# Designing a minibinder against a DUF4258 domain-containing protein

The surface covered by this 88-residue minibinder consists of an exposed strand edge, the helical and loop segments around it, and a neighbouring patch at the start of another strand. It belongs to a DUF4258 domain-containing protein from Ectothiorhodospiraceae. All structures and outcomes here come from computational prediction, and none is a laboratory measurement.

Target sequence: MTKDGIGHPLGRGDATRLIHELARNADVTRIFSGHARQRMVERQVHADWVDQVLREGHVDQVRQENGSWRYRVVHVDPWGRTAVVTAIPDPLHLVIVTVTRSE

Starting binder sequence: QEYWIEIYPPPKNGKKPNYFEIPADEKELDFTPEGFKKLRKAVSEMREVLLKMENYSEEELEKAEEEMAKILKKYGYSSEGLKIYPRR

Co-folded model of the target and the binder:
């Protein structure tokens, strides 16, 4: 087992850069919680829009929940604000914990 | 706890390929280093199936779903809910 794990917590800038890299890396597996999927249906947020948030947004919140660090990525457009809460267990997996959208 | 795994094959000549989703529960995913290693292998094999598709015909989709279902079973995942999406 290598020691190439991520040194959580990352600062907002470092987390933003890492999430952008992970979102653009085809070898990274994305895992959506059922909660995130339900919120995406409720708010009509398609997976392609989540991808755009991860690729172009910025981390505005770093919080520890249930023993793991969460990074909230935010993207603003003329119609509203979309936030995607992520966890990063290792450099090859990105977990989408929840999605919110407000106007 | 339900989870959905979304996999994008590598771009081919700059073009976005189709992607797929599978549902899995927390126990199937096994959120340990060993569990993530297994998932990566399964995902890699399924991505190769998508990369072989040329025209996305009904025949190719049916064959791809059959092959991916076999891969999921091989790694101990459920194939119920497997869905292949066209790229936008």
């Amino acid at each position: 087992m290598t020691k190439d794990g991520i040194g959580h917590p990352l600062g907002r800038g470092d987390a933003t850069r890492l999430i952008h890299e992970l979102a653009r890396n085809a070898d990274v597996t994305r895992i959506f919680s059922g909660h995130a999927r339900q919120r995406m249906v409720e708010r009509q947020v398609h997976a392609d829009w989540v991808d755009q948030v991860l690729r172009e947004g910025h981390v505005d919140q770093v919080r520890q929940e249930n023993g793991s660090w969460r990074y909230r990525v935010v993207h603003v457009d003329p119609w509203g604000r979309t936030a995607v809460v992520t966890a990063i267990p290792d450099p090859l997996h990105l977990v989408i914990v929840t999605v919110t959208r407000s106007e | 706890q339900e989870y959905w795994i979304e996999i994008y094959p590598p771009p081919k000549n700059g073009k976005k390929p189709n992607y797929f989703e599978i549902p899995a529960d927390e126990k199937e995913l096994d959120f340990t280093p060993e569990g993530f290693k297994k998932l990566r292998k399964a995902v890699s094999e399924m991505r190769e199936v998508l990369l072989k598709m040329e025209n996305y015909s009904e025949e190719e989709l049916e064959k791809a779903e059959e092959e991916m279902a076999k891969i999921l079973k091989k790694y101990g995942y459920s194939s119920e809910g497997l869905k292949i999406y066209p790229r936008r």

The binder's first strand pairs with the target's edge, with backbone hydrogen bonds from binder Glu2, Trp4 and Glu6 to target Gly34, Phe32 and Arg30, respectively. Its first helix lies alongside, and its C-terminal tail reaches target His46. Every edit is made in the binder, and each candidate is compared with the working design, the best one so far.

1. Tyr3Gln + Tyr8Trp + Arg87Ala changes residues that rest against target Ile31 and Ser33, lie on target Arg30, and graze target Asp48, respectively. The combination is predicted to be damaging. No reliable binding arrangement emerges. Losing the Tyr3 ring may uncover hydrophobic Ile31, but the three edits cannot be judged separately.

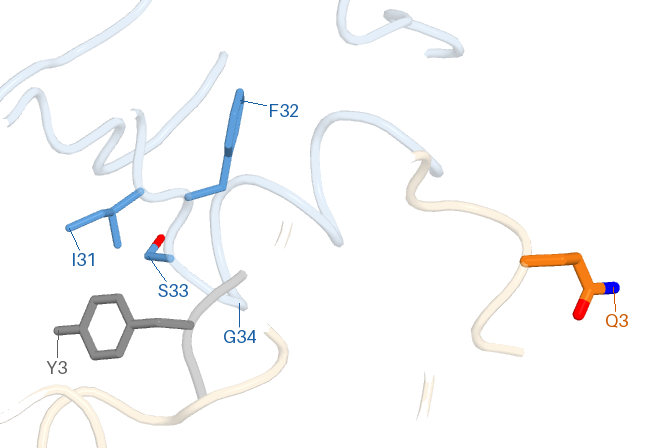
Tyr3Gln is overlaid on the earlier pose near target Ile31, Phe32, Ser33 and Gly34, with the old side chain gray, the new one orange and target residues blue. Dashes in these pictures mark polar contacts in a single prediction; a bond that most other predictions lack is treated as absent in the text.

2. Tyr8Asp removes the loop aromatic that lies against target Arg30. The edit is predicted to be neutral, and the working design stands. Asp8 finds no lasting partner. Binder Glu6 now leans on Arg30 and binder Leu39 on target Ile31, while binder Arg47 loses its salt bridge to target Asp27. The ring at position 8 appears dispensable.

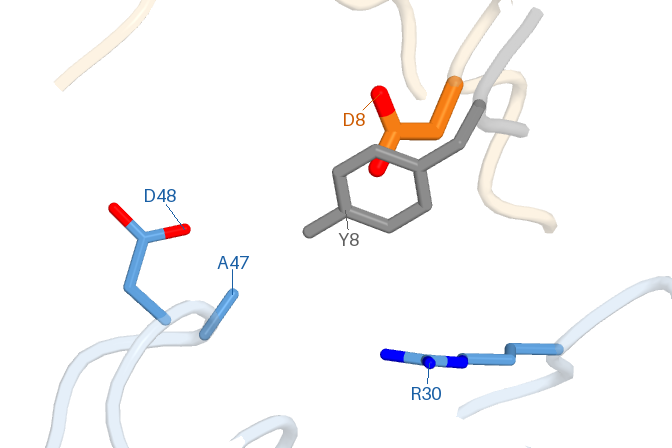
Tyr8Asp is shown with target Arg30, Ala47 and Asp48.

3. Phe36Met alters a first-helix residue that sits against target Pro89 and His93. This is predicted to be tolerated, without displacing the working design. Flexible Met36 keeps only the Pro89 contact and the binder shifts, bringing its Phe31 onto target Val95 and its Tyr8 away from target Arg30. The gains and losses may roughly cancel.

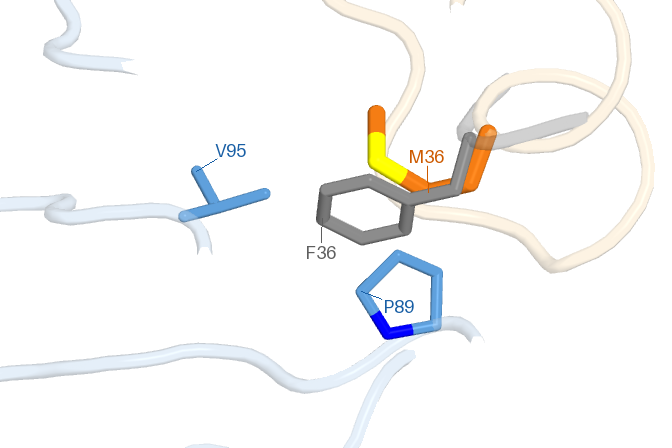
Phe36Met is shown near target Pro89 and Val95, with the old binder overlaid on the new pose.

4. In Glu21Leu + Leu39Val + Arg47Trp, the original Glu21 forms a salt bridge with target Arg37, and Leu39 brushes target Thr29, Ile31 and His93. Arg47 pairs with target Asp27 and hydrogen-bonds to the backbone of target Ala26. The candidate is predicted to impair binding, and its placement becomes uncertain. Replacing both charged residues with hydrophobic ones is a plausible cause.

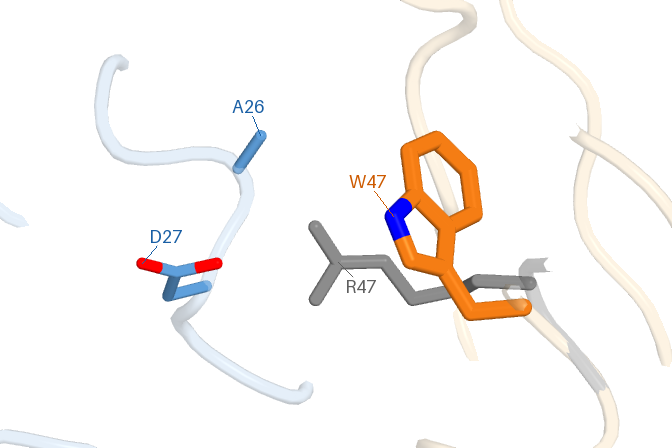
Arg47Trp is overlaid on the earlier pose beside target Ala26 and Asp27.

5. Lys38Arg exchanges one positive side chain for another at a first-helix position with no persistent target contact. It is predicted to be beneficial and enters the working design. Arg38 also stays clear of the target, while binder Leu29 gains contact with target Ile31 and binder Tyr8 leaves target Arg30. Any benefit is probably indirect, perhaps through the way the helix and nearby loop settle.

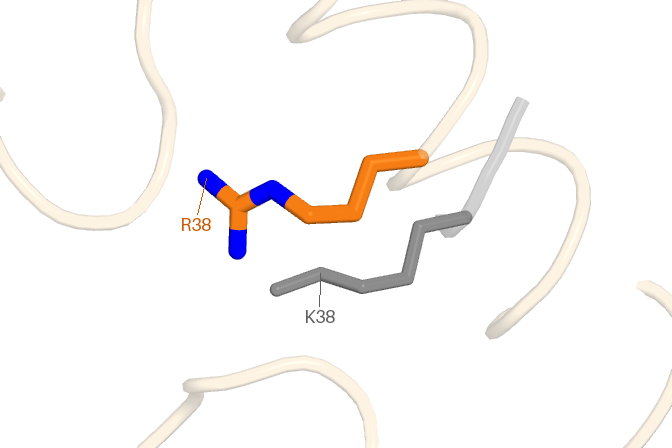
Lys38Arg is shown with no target residue close enough to draw.

6. Tyr3Leu + Leu39Met + Arg40Tyr replaces the ring over target Ile31 and Ser33, the leucine at the fringe of Ile31, and the arginine against target Leu92. Together these edits are predicted to be severely damaging. The binder has no dependable position on the target. Both candidates lacking Tyr3 behave this way, which suggests that its ring matters, although each carries other edits.

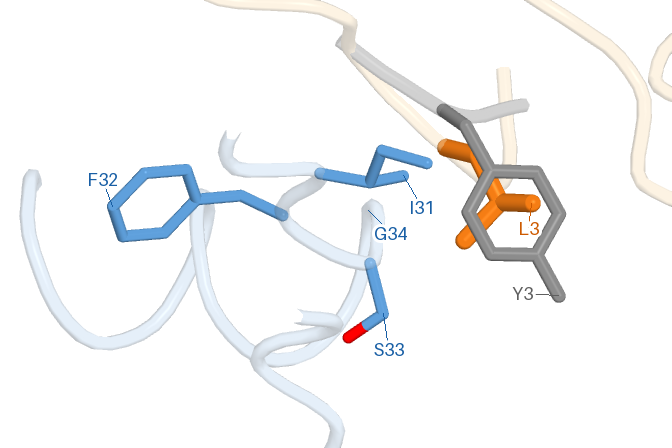
Tyr3Leu is shown with target Ile31, Phe32, Ser33 and Gly34.

7. Phe36Leu puts a branched aliphatic side chain in place of the ring against target Pro89 and His93. The edit is predicted to be deleterious. Leu36 still touches both residues and adds target Asp90, so the contacts do not explain the decline.

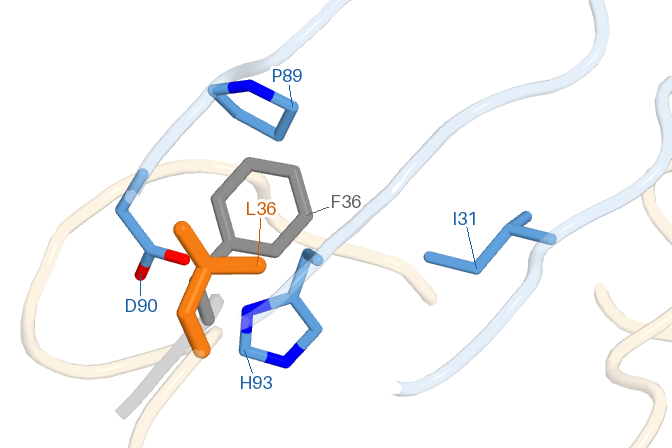
Phe36Leu is shown among target Ile31, Pro89, Asp90 and His93.

8. Glu6Gln + Phe36Leu + Ile84Glu combines that same edit with two others. Glu6 bonds to the backbone of target Arg30 and lies against target Phe32, whereas Ile84 has no stable target partner. The set is predicted to improve binding, and all three edits join Lys38Arg in the working design.

Gln6 keeps the old contacts and also rests on Arg30. Leu36 holds target Pro89 and His93 and adds a backbone hydrogen bond to His93, while Glu84 remains out of contact. Binder Leu39 settles on target Ile31 as binder Ile5 eases away, and the tail engages target Asp48 through an Arg87 salt bridge and an Arg88 backbone hydrogen bond. Since Phe36Leu alone is unfavorable, the gain seems to require one or both of its companions.

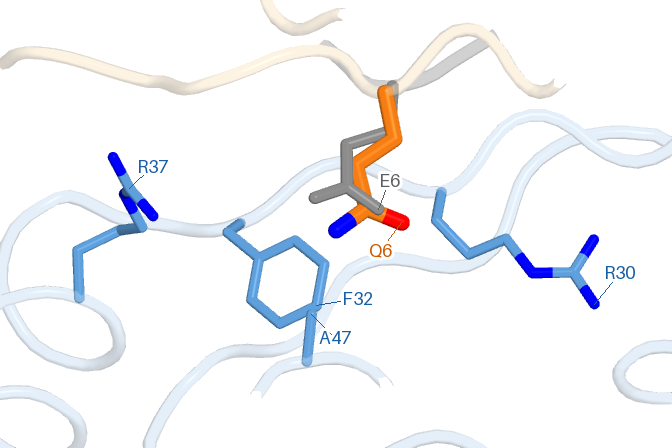
Glu6Gln is shown with target Arg30, Phe32, Arg37 and Ala47.

9. Glu2Arg + Glu21Ile + Thr32Ser changes the backbone partner of target Gly34, the charged partner of target Arg37, and a loop residue with no regular target contact. The result is predicted to be damaging. Arg2 preserves the backbone bond and Ser32 stays free, but Ile21 cannot pair with Arg37. The salt bridges to target Asp27 and Asp48 also disappear, and new contacts with target Ile31, Asp51 and His93 evidently do not compensate.

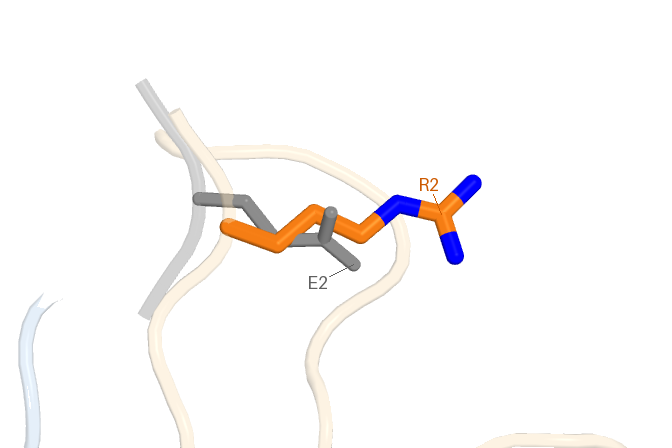
Glu2Arg is shown without target residues, as none lies near enough.

10. Leu29Trp enlarges a loop residue that leans on target Ile31. This single edit is predicted to impair binding greatly. Trp29 makes no sustained target contact, binder Leu39 loses Ile31 too, and binder Arg88 no longer rests against target Asp48. Although binder Ile5 regains Ile31, the indole is probably too bulky for the cluster around it.

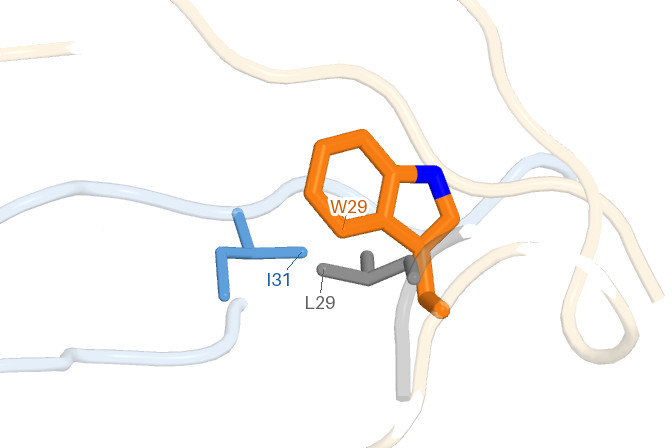
Leu29Trp is shown beside target Ile31.

11. Glu21Asp shortens the side chain paired with target Arg37 by one methylene group. It is predicted to be deleterious. The salt bridge survives, but binder Arg47 loses its pairing with target Asp27 and binder Arg88 releases target Asp48. A shorter acid may reach Arg37 only at the expense of the fit elsewhere.

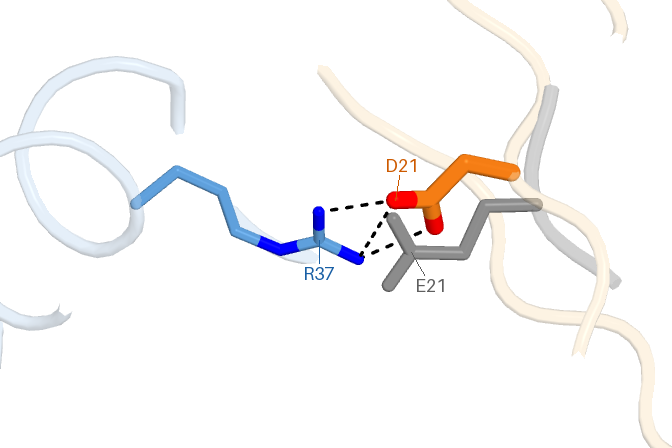
Glu21Asp is shown with target Arg37.

12. Of the residues changed in Glu2Arg + Lys16Pro + Met53Ala, only Glu2 regularly meets the target, through its backbone bond to Gly34. The candidate is predicted to impair binding. That bond persists, Pro16 and Ala53 remain off the interface, and binder Arg88 stops leaning on target Asp48. So small a difference explains little, and effects within the binder's own loops are possible.

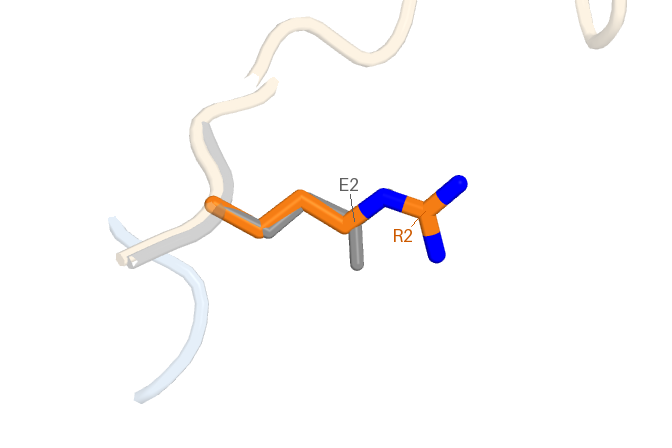
Glu2Arg appears with no target residue in drawing range.

13. Ile5Val trims a first-strand residue that only skims target Thr29, Arg30 and Ile31. The change is predicted to be damaging. Val5 actually makes firmer contact with Ile31, so the contacts offer no explanation. The missing methyl group might matter to the binder's internal packing.

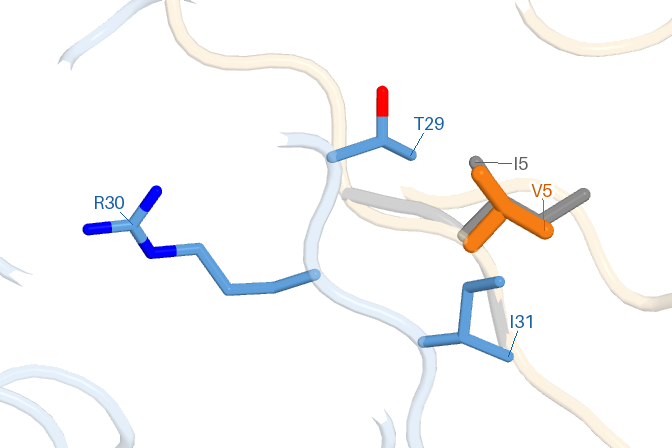
Ile5Val is shown with target Thr29, Arg30 and Ile31.

14. Gln6Glu + Leu29Ala + Phe31Leu restores the acid beside target Arg30 and Phe32 and shrinks two loop residues. Both touch target Ile31, and binder Phe31 also covers target Val95. These edits are predicted to be strongly deleterious. Glu6 retains the contacts of Gln6, but Ala29 loses the target, Leu31 merely grazes Val95, and binder Arg87 loses target Asp48. Reduced hydrophobic cover is a likely contributor.

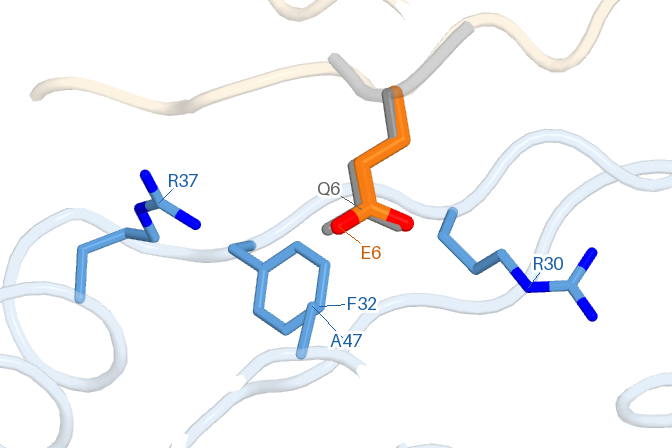
Gln6Glu is shown with target Arg30, Phe32, Arg37 and Ala47.

15. Tyr85Trp modifies a third-strand residue in slight contact with target Arg37. It is predicted to be highly damaging. Trp85 has no steady hold on the target, and target Asp48 loses both its salt bridge with binder Arg87 and its packing against binder Arg88. The larger ring may displace the tail that follows it.

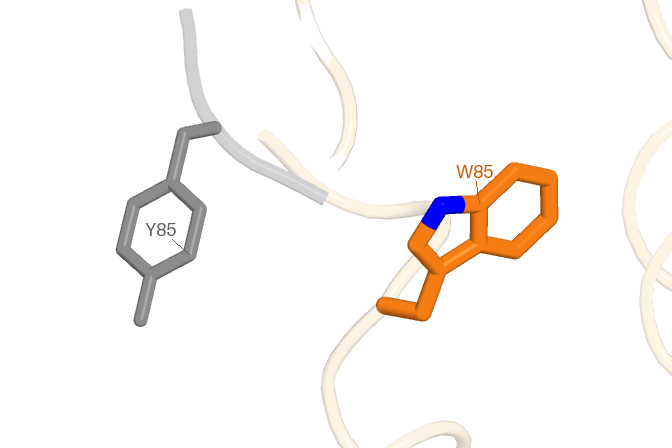
Tyr85Trp is shown with the old binder overlaid on the new pose and no target residue close enough to draw.

16. Gln6Arg + Arg40Gln + Arg88Glu changes the residues lying against target Arg30 and Phe32, target Leu92, and target His46 and Asp48, respectively. The combination is predicted to be tolerated, so the working design is retained. Arg6 keeps the backbone bond and the Phe32 contact, while Gln40 only brushes Leu92 and target His93. Glu88 keeps the tail contacts and adds a hydrogen bond to His46. Backbone bonds at positions 6 and 88 may explain this latitude in charge, though the edits could also offset one another.

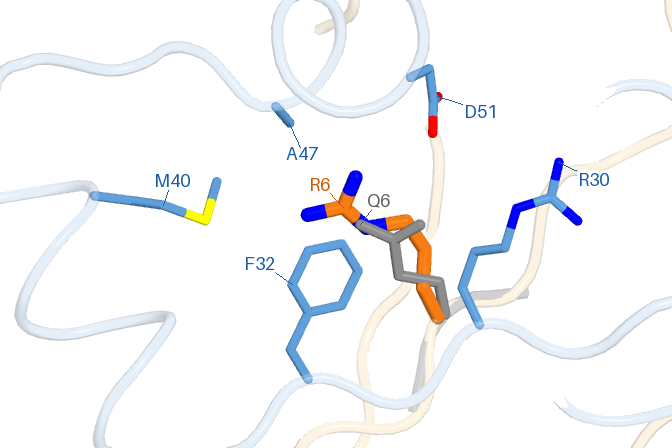
Gln6Arg is shown with target Arg30, Phe32, Met40, Ala47 and Asp51.

17. Glu21Val + Leu36Asp + Arg40Pro replaces the partner of target Arg37 and the helix residues against target Pro89, His93 and Leu92. This candidate is predicted to impair binding severely. The binder shifts, placing Val21 on target Phe32, Asp36 by target Ser68 and Pro89, and Pro40 against target Pro89, Asp90 and His93. Binder Glu2 loses target Gly34, and binder Tyr3 and Leu29 leave target Ile31. The lost salt bridge, a charge at a nonpolar contact and a proline within a helix could each contribute.

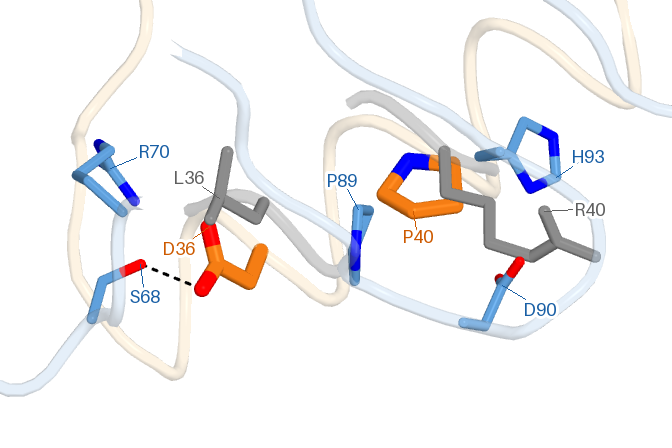
Arg40Pro and Leu36Asp are shown near target Ser68, Arg70, Pro89, Asp90 and His93, with the old binder overlaid on the new pose.

18. Ile5Leu + Gln6Asn + Leu39Phe alters a residue skimming target Thr29 to Ile31, its neighbour bonded to target Arg30, and the helix leucine on Ile31. The set is predicted to be very deleterious. No trustworthy docking arrangement remains. Leucine and asparagine favor strands less than the residues they replace, and Phe39 may crowd Ile31, but none of these effects is isolated.

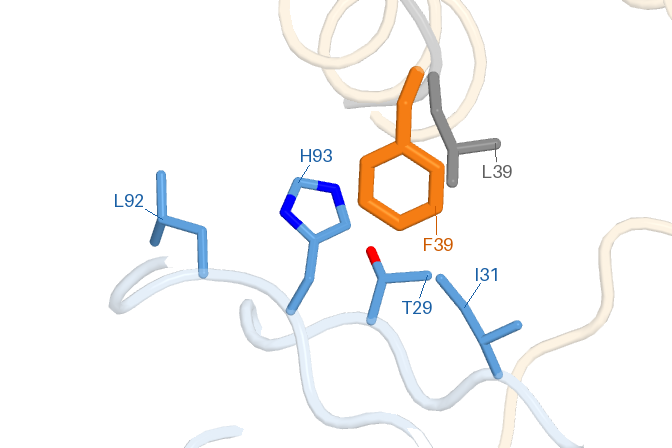
Leu39Phe is overlaid on the earlier pose near target Thr29, Ile31, Leu92 and His93.

19. Glu21Ile, this time alone, removes the carboxylate paired with target Arg37. The edit is predicted to be greatly damaging. Ile21 finds no lasting contact, binder Arg47 loses its bond to target Ala26, and binder Arg88 lifts away from target Asp48. New contacts from binder Tyr8 and Phe20 do not make up the difference. Together with Glu21Asp, this suggests that both the charge and the reach of glutamate matter.

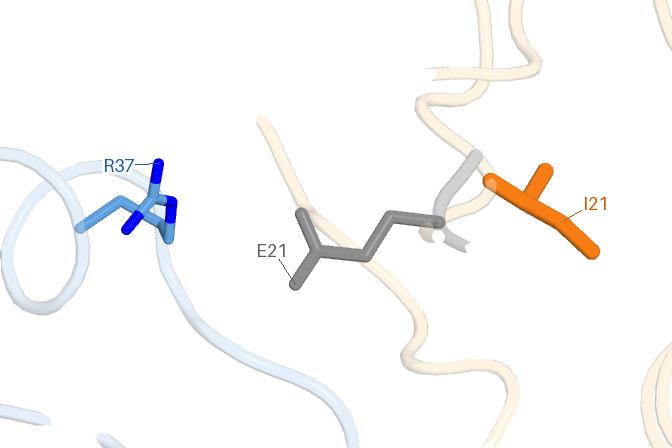
Glu21Ile is shown with target Arg37.

The best design overall is candidate 8, which carries Glu6Gln + Phe36Leu + Lys38Arg + Ile84Glu. It is predicted to bind far better than the starting design, and its interface is modelled with confidence.

Final binder sequence: QEYWIQIYPPPKNGKKPNYFEIPADEKELDFTPEGLKRLRKAVSEMREVLLKMENYSEEELEKAEEEMAKILKKYGYSSEGLKEYPRR

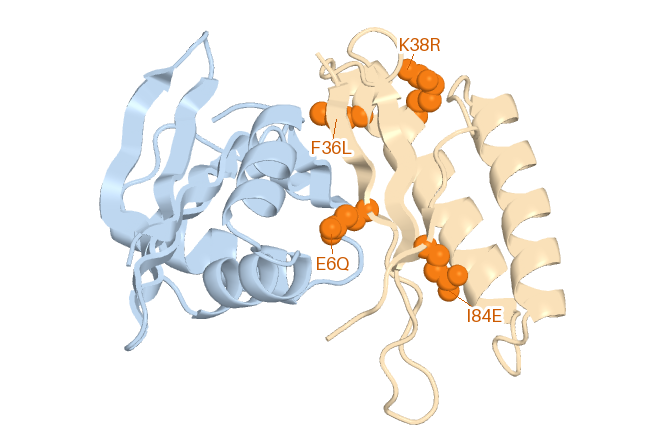
The final complex is shown with the target pale blue, the binder pale orange and the side chains that differ from the start as orange spheres.

The predictions favor a binder strand that pairs through positions 2, 4 and 6 with target Gly34, Phe32 and Arg30. Around target Ile31 they favor closely fitted hydrophobic cover from binder Tyr3, Leu29, Phe31 and Leu39, with Phe31 extending to target Val95. Position 36 suits a nonpolar side chain against target Pro89 and His93, although leucine is favored only alongside other edits.

Charged partners surround this centre. The clearest preference is for binder Glu21 opposite target Arg37, where binder Trp4 also rests. The favored design further pairs binder Arg47 with target Asp27 and binder Arg87 with target Asp48, and it retains Arg38 away from the interface. Binder positions 6, 8, 40 and 88 appear more accommodating.

The predictions argue against shortening Glu21 or making it hydrophobic, placing tryptophan at binder positions 29 or 85, and trimming Ile5. Less certainly, because the edits come in groups, they also discourage replacing Tyr3, shrinking Leu29 and Phe31, or putting proline in the contacting helix.